# Minibinder variants against methylated-DNA--protein-cysteine methyltransferase

The target was methylated-DNA--protein-cysteine methyltransferase from Alphaproteobacteria: MEQQRGAGYADVQQVVFRHRKFQAWCLDLIWLSTQFSQMPCISLETFIGPVSIEENHGNIIHVGWSHIDQRTSESKLLKEAREQIEAYFAERLTEFDLPLSPQGSPFQKTIWAEMSNIPHGQTRTYGNLATRANTSPRAVGRACSANPIPIIIPCHRVIGANGSGGYSGRGGLTTKIRLLNFERGQTHFP

The starting binder was: SDSDEDKLTEEQAEMFRKMVRNTLKELEEQLKKGKISEESYKKLSKAIEKKGEEMEQYLEDQLNQ

The two are predicted to dock like this:
């Protein structure tokens, strides 16, 4: 949070008790400020470590590898996302059904959509996706590493011709290998 | 009601103007860092600006009573 808030917020608190409309405006503004400063986000523990889920405007916008110490308000969407990710890691779900709004270029979104078509437990090469998207394997690789919603948009299912290739999650290649082996029924890694 | 003894002071008005400016600045920084969508930015900035406009309208009404 911003370091200069102390004096300003202290002054507001002193004045708020004396004027009802002023009080309401200040409280509304503080509430709006906390909305974007805290961004609705939850986390859960998985065998690959903590996974965080962030939403905005009724869409999932980010999945990360952080533990959230204090749960923010859990919206209906975040509760659904938690349940689906829990079901995925419990081997009860193979296809996610969640509204996503990943930030990126139209090209990146095209690649992420192609990745989303790769079924659970299967893989495609960067070259295969490049052919499907009429682009180069290197451009596909850059789009894959820029994926803001890993696991749900399955960048771990895209591999190099010689194996797994890069992965931007925690542990990089290790996380990709763990997720892929998990999907293929080889769970319980160290 | 608003016509009673609830008078907004210049100090309160200036304090709230500062709060609005600082809140918009922080929101813009979140957009620049990619932590909110452009759609979220537009919605929240409009809501923040509306609060400033409400206070300014109240102050104007108070001065013209």
């Amino acid at each position: 949070m911003e370091q200069q808030r102390g004096a300003g917020y202290a002054d507001v608190q002193q004045v708020v008790f004396r004027h009802r409309k002023f009080q309401a405006w200040c409280l509304d503004l503080i509430w709006l400020s906390t909305q974007f400063s805290q961004m609705p986000c939850i986390s859960l523990e998985t065998f690959i470590g903590p996974v965080s889920i962030e939403e905005n405007h009724g869409n999932i916008i980010h999945v990360g590898w952080s533990h959230i110490d204090q749960r923010t308000s859990e919206s209906k969407l975040l509760k659904e996302a938690r349940e689906q990710i829990e079901a995925y890691f419990a081997e009860r779900l193979t296809e996610f059904d969640l509204p996503l709004s990943p930030q990126g270029s139209p090209f990146q979104k095209t690649i992420w959509a192609e990745m989303s078509n790769i079924p659970h437990g299967q893989t495609r090469t960067y070259g295969n996706l490049a052919t499907r998207a009429n682009t180069s394997p290197r451009a596909v690789g850059r789009a894959c590493s820029a994926n803001p919603i890993p696991i749900i948009i399955p960048c771990h299912r895209v591999i190099g011709a010689n194996g797994s290739g890069g992965y931007s999650g925690r542990g990089g290649l290790t996380t990709k290998i763990r997720l892929l082996n998990f999907e293929r029924g080889q769970t319980h890694f160290p | 009601s608003d016509s009673d003894e609830d008078k907004l002071t210049e100090e309160q008005a200036e304090m709230f103007r500062k709060m609005v400016r600082n809140t918009l600045k922080e929101l813009e920084e979140q957009l620049k860092k990619g932590k909110i969508s452009e759609e979220s930015y537009k919605k929240l900035s409009k809501a923040i600006e509306k609060k400033g406009e409400e206070m300014e309208q109240y102050l104007e009404d108070q001065l013209n009573q």

All structures and effects on binding were predicted computationally rather than measured.

## L27V

The first mutant shortened L27, which lay against target F36 from the binder's first helix. The predicted complex was about as tight as that of the starting binder, which remained the parent sequence. The pose shifted and valine only grazed F36, suggesting that this contact contributed little in the starting arrangement.

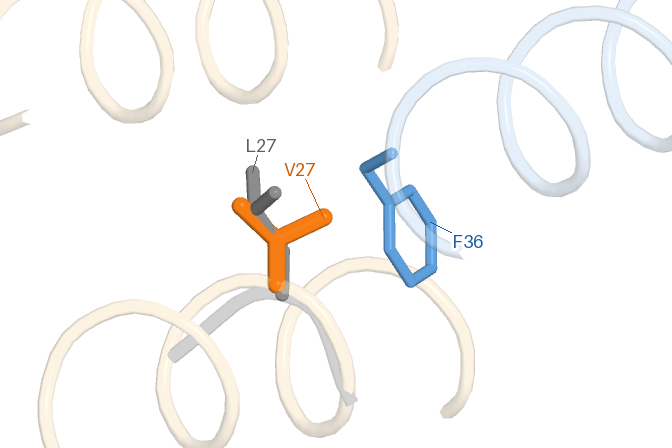
L27V beside target F36, with the old binder overlaid on the new pose, the old side chain gray, the new one orange and target residues blue. Only one of the repeated predictions is pictured each time, with dashes for its possible hydrogen bonds; the text counts only contacts that most of the models share.

## E26Q and I48V

Binder E26, in the first helix, formed a salt bridge with target R5 and touched F36, while I48, in the second, rested on target L29 and L32. With E26Q and I48V applied, predicted binding stayed flat. The pose moved and the salt bridge disappeared, but both new residues kept their packing partners, which probably mattered more.

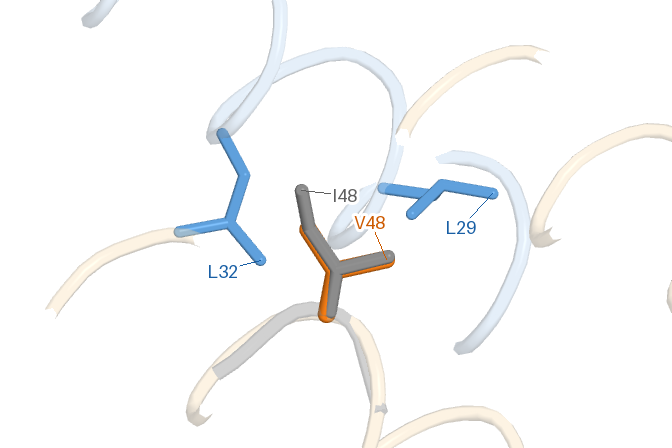
I48V with target L29 and L32, the old binder overlaid on the new pose.

## E26D

E26D kept the charge but shortened the side chain that reached target R5 and F36. This mutant was classed as neutral for predicted affinity. Again the binder shifted, retaining F36 and losing R5, so the salt bridge appeared dispensable.

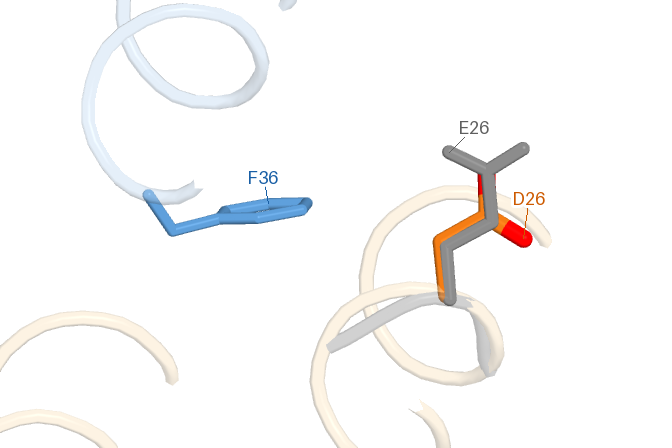
E26D beside target F36, with the old binder superimposed on the new pose.

## L44F

L44, in the binder's second helix, touched target F36. In the L44F mutant, modelled recognition of the target improved, and the change entered the parent sequence. The ring reached target L32, Q35 and M39 as well as F36, while binder K51 gained target L29 and binder I48 lost target L32. Phenylalanine probably covered this largely hydrophobic patch more fully than leucine could.

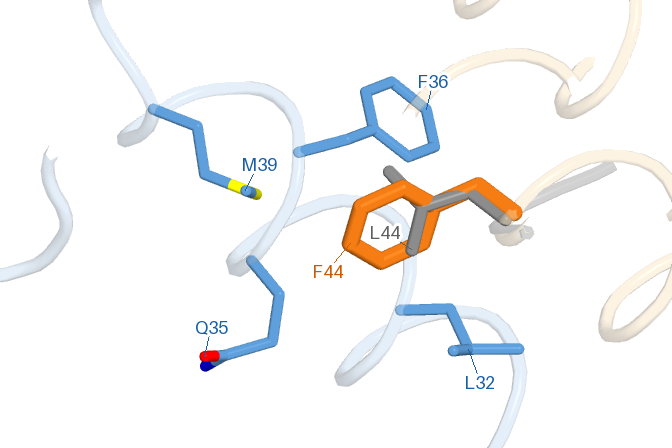
L44F among target L32, Q35, F36 and M39, with the old binder superimposed on the new pose.

## K33Q and E38L

Binder K33, at the end of the first helix, only brushed target Q70 and R71, and E38, in the second helix, had no persistent partner. The computed effect of K33Q with E38L was neutral, and neither was kept. Neither new side chain held a contact, as one might expect of peripheral positions.

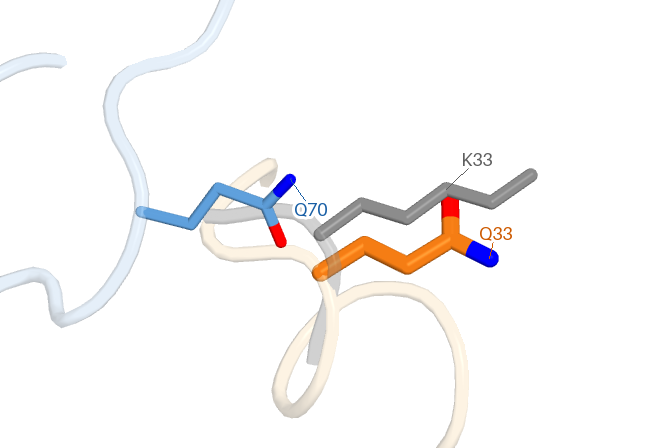
K33Q near target Q70.

## D6P and E39Y

D6, in the binder's N-terminal loop, hydrogen-bonded through its backbone to target H19, and E39, in the second helix, lay on target H62. The mutant carrying D6P and E39Y was predicted to be an improved binder and became the parent sequence.

Proline preserved the backbone bond, and tyrosine spanned target H62 and P148. Binder E5 also engaged target H19 and R20, although binder L8 left target W25. Proline may have ordered the loop, and tyrosine may have supplied a broader packing surface, but neither change was tested alone.

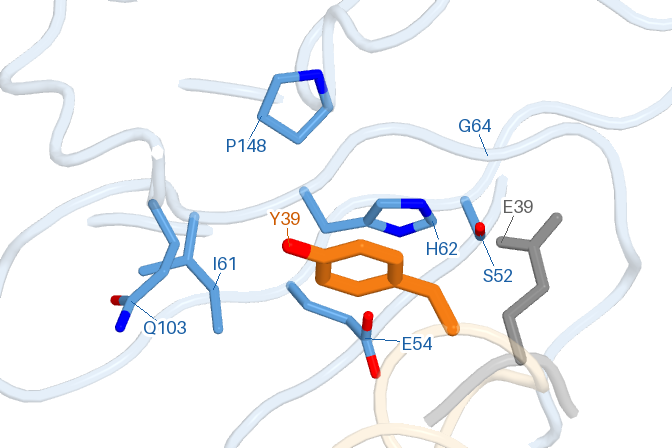
E39Y with target H62, P148 and surrounding residues.

## K51W

K51, in the binder's second helix, lay across target D28 and L29 and formed a salt bridge with D28. The complex bearing K51W was predicted to be looser than that of the parent sequence. Tryptophan touched target W25, D28, L29 and L32, but the salt bridge was gone, as were hydrogen bonds from binder E26 to target S33 and between the backbones of binder G34 and target D69. The extra packing apparently could not repay these polar losses.

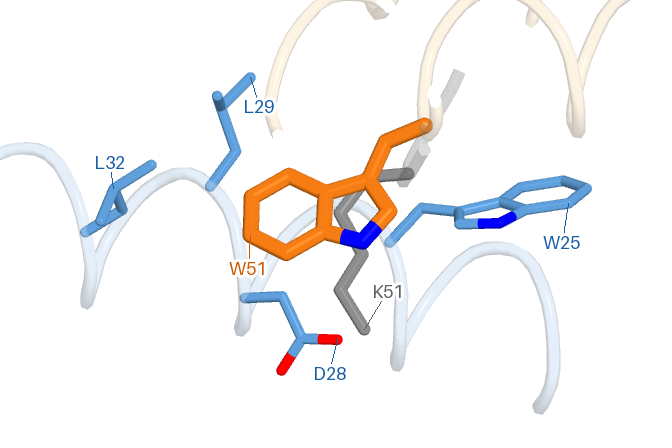
K51W with target W25, D28, L29 and L32.

## I36N

I36, in the loop between the binder's helices, made only glancing contact with target F36, E54 and I68. When I36N was applied, predicted binding went down. Asparagine hydrogen-bonded to target R71 and the F36 backbone, but the pose shifted: binder P6 lost target H19, and binder L8 and Q12 came off target F22. The local polar gains seem to have come at the expense of the interface's other end.

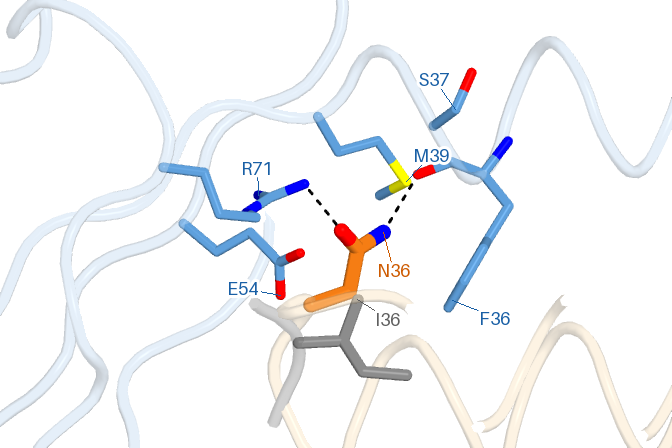
I36N near target F36, E54 and R71.

## S40K

Binder S40, early in the second helix, hydrogen-bonded to target E54. The prediction classed S40K as affinity-neutral. Lysine lay along target F36 and M39 and bonded to the M39 backbone, while binder T23 and Q30 lost their hold on F36. Gains and losses probably cancelled, and serine stayed.

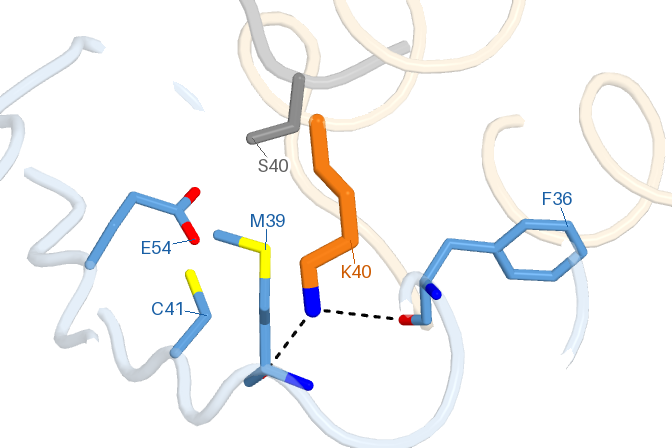
S40K with target F36, M39, C41 and E54.

## S37R

S37, in the binder's connecting loop, held target E54 through both backbone and side-chain hydrogen bonds. Predicted recognition was poorer in the S37R mutant than in the parent sequence. Arginine reached target C41, E54 and I68 and bonded to S66, but the hydrogen bonds from this position to E54 vanished, along with binder G34's bond to target D69. A small hydroxyl likely suited this closely fitted loop better.

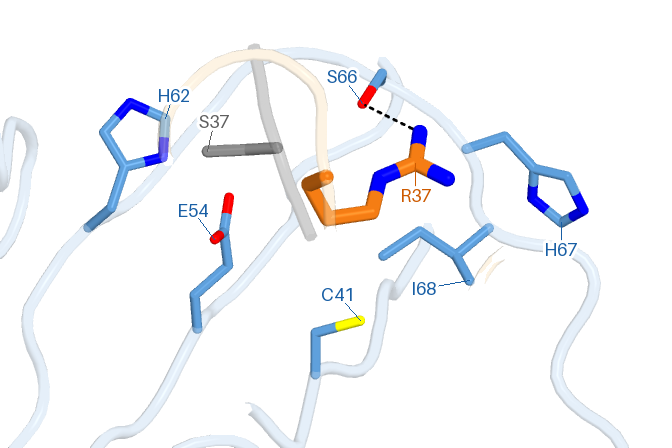
S37R among target C41, E54, S66 and I68.

## S40R

S40R placed arginine at the binder's other serine bonded to target E54. Its effect on computed binding was neutral, leaving the parent sequence unchanged. Arginine formed a salt bridge with E54 and bonded to the backbones of target F36 and M39. However, binder S37 lost its backbone bond to E54, and binder Y39 left target P148. As with lysine, a long side chain seemed merely to trade contacts with other binder residues.

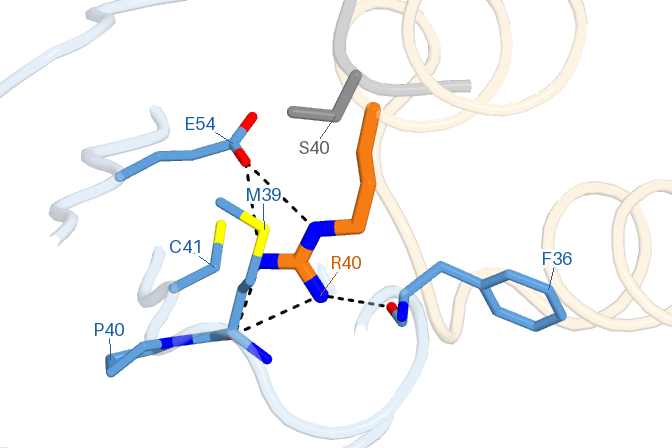
S40R with target F36, M39 and E54.

## A47F

A47, in the binder's second helix, sat against target L32. The modelled verdict on A47F was an impaired binder. The ring touched target D28 as well as L32, but binder F44 lost target Q35, binder V20 lost target L29, and the G34 bond to target D69 broke. The added bulk probably disturbed how the helices sat on the target.

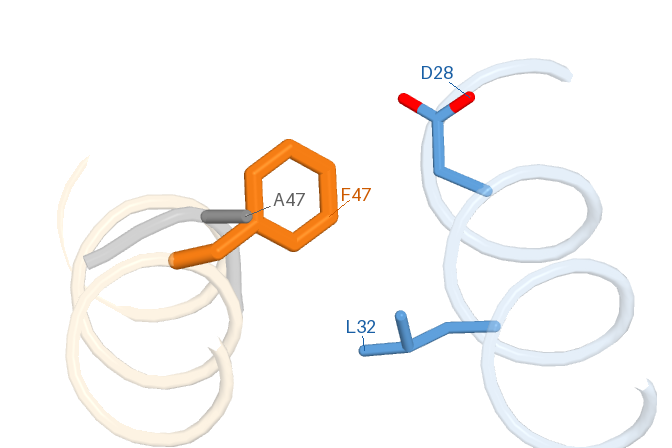
A47F beside target D28 and L32.

## F44Q

F44Q put a polar amide in place of the binder ring that covered target L32, Q35, F36 and M39. The resulting complex was predicted to be looser. Glutamine retained only F36 and M39, and binder S37 lost its backbone bond to target E54. Together with the earlier leucine comparison, this argued that the patch preferred a broad hydrophobic side chain.

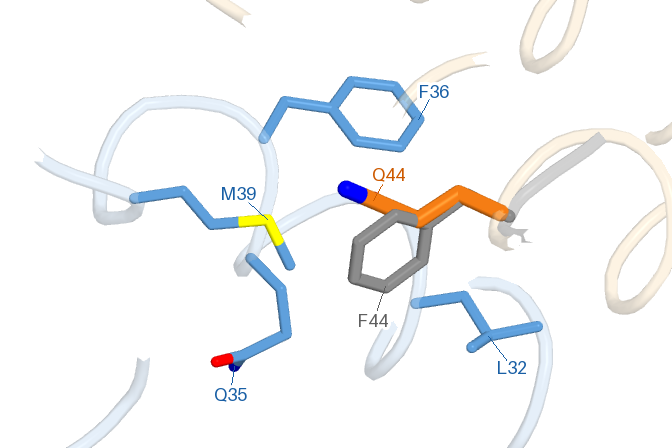
F44Q among target L32, Q35, F36 and M39.

## M15L and E54D

Binder M15, in the first helix, rested on target F22, and the binder's own E54, in the second, hydrogen-bonded to target W25. With M15L and E54D introduced, expected binding stayed level, and neither was retained. Both shorter side chains only skimmed their partners, suggesting that the original contacts bore little load.

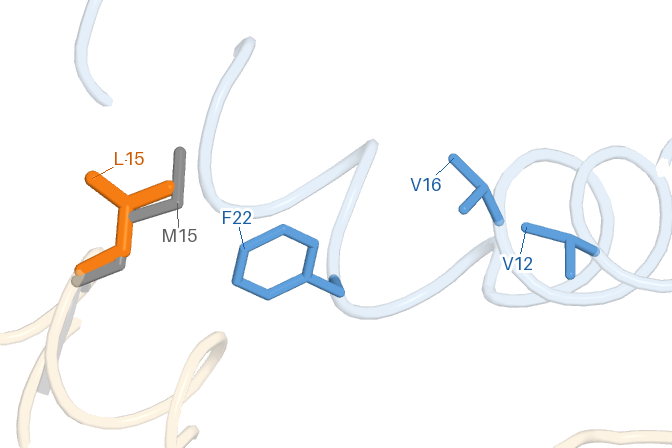
M15L near target V12, V16 and F22.

## S37R and Y58D

This mutant combined S37R, at the loop serine bonded to target E54, with Y58D, at a second-helix tyrosine lying against target H19, K21 and W25. The pair was classed as reducing predicted affinity. Arginine kept the backbone bond to E54 this time, but binder G34 again lost target D69. Aspartate formed a salt bridge with target K21 and still touched W25, while giving up H19. Because S37R was unfavorable alone, the cost of Y58D, if any, remained unclear.

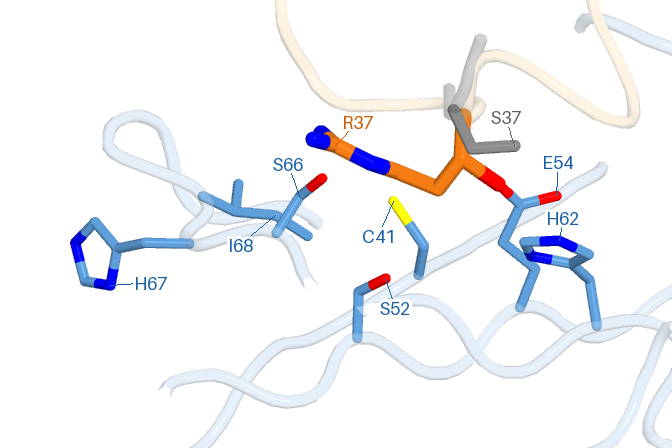
S37R in the double mutant, with target E54, I68 and their neighbors.

## L27Y and S40N

Binder L27 leaned on target F36 from the first helix, while S40 bonded to target E54 from the second. With L27Y and S40N, modelled recognition was poorer than in the parent sequence. Tyrosine touched target L32 and F36 and bonded to the L32 backbone, and asparagine kept E54 while adding M39. Meanwhile binder T23, E26 and Y39 lost target F36, S33 and P148, respectively. Either larger residue could have unsettled these contacts.

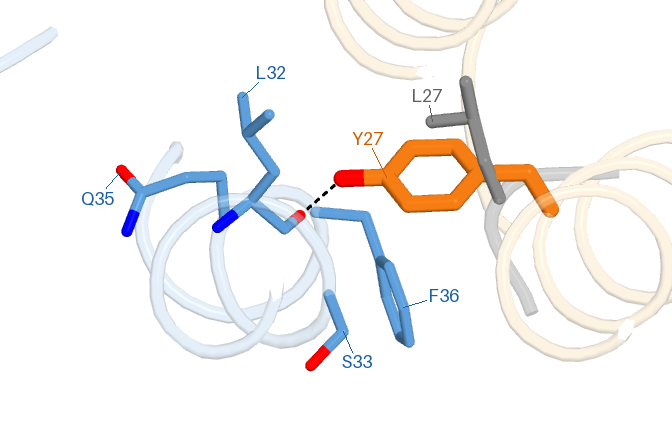
L27Y with target L32, S33, Q35 and F36.

## K35Y

K35, in the binder's connecting loop, made only marginal contact with target C41, I68 and D69. The predicted effect of K35Y on binding was strongly positive, and the change was kept. Tyrosine settled against target D69 and R71, right beside the backbone bond between binder G34 and D69. A rigid ring may have supported this pairing of loops better than a flexible lysine, and removing a positive charge near R71 may also have helped.

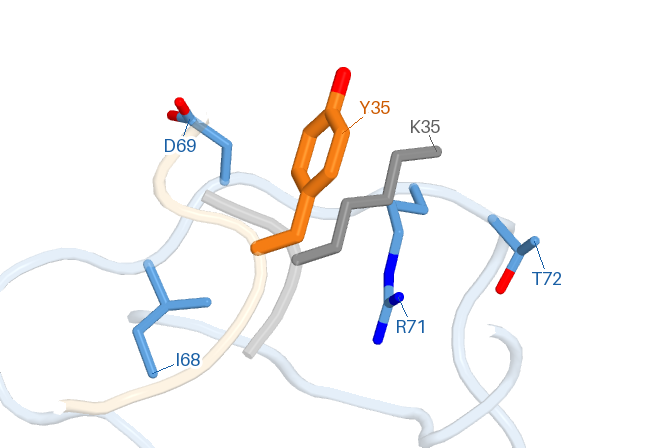
K35Y with target I68, D69, R71 and T72.

## The final sequence and what the target favored

The best design carried D6P, K35Y, E39Y and L44F, and was predicted to bind far better than the starting binder, with a confidently modelled interface: SDSDEPKLTEEQAEMFRKMVRNTLKELEEQLKKGYISEYSYKKFSKAIEKKGEEMEQYLEDQLNQ

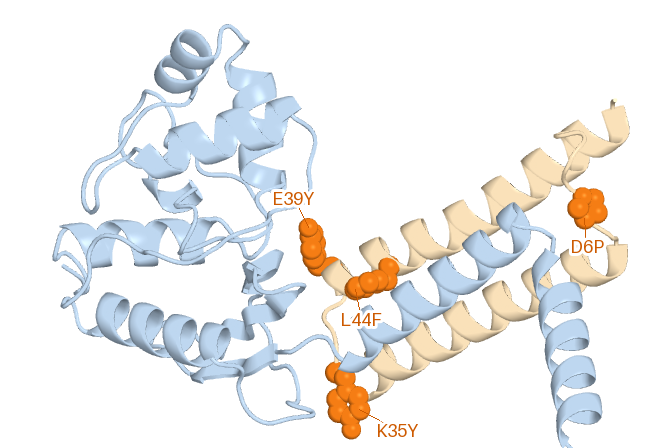
The whole final complex, with the target pale blue, the binder pale orange and the side chains that differ from the start as orange spheres.

The predictions favored aromatic residues at binder position 44, over target L32, Q35, F36 and M39, and at position 35, against target D69 and R71. They also favored binder P6 and Y39, though only as a tested pair. Binder F16, M19, V20 and M55 provided hydrophobic cover for target W25, C26 and L29, but were never varied.

Elsewhere the predictions preferred a small hydroxyl at 37 for target E54, alanine at 47 against target L32, and lysine at 51 opposite target D28. Binder positions 15, 26 and 54 tolerated conservative changes, and 40 accepted long basic residues without benefit. The changes to avoid were added bulk at 37, 47 or 51, polar amides at 36 or 44, and L27Y combined with S40N. New local contacts often came with weaker predicted binding when established ones were lost, particularly the backbone bond between binder G34 and target D69.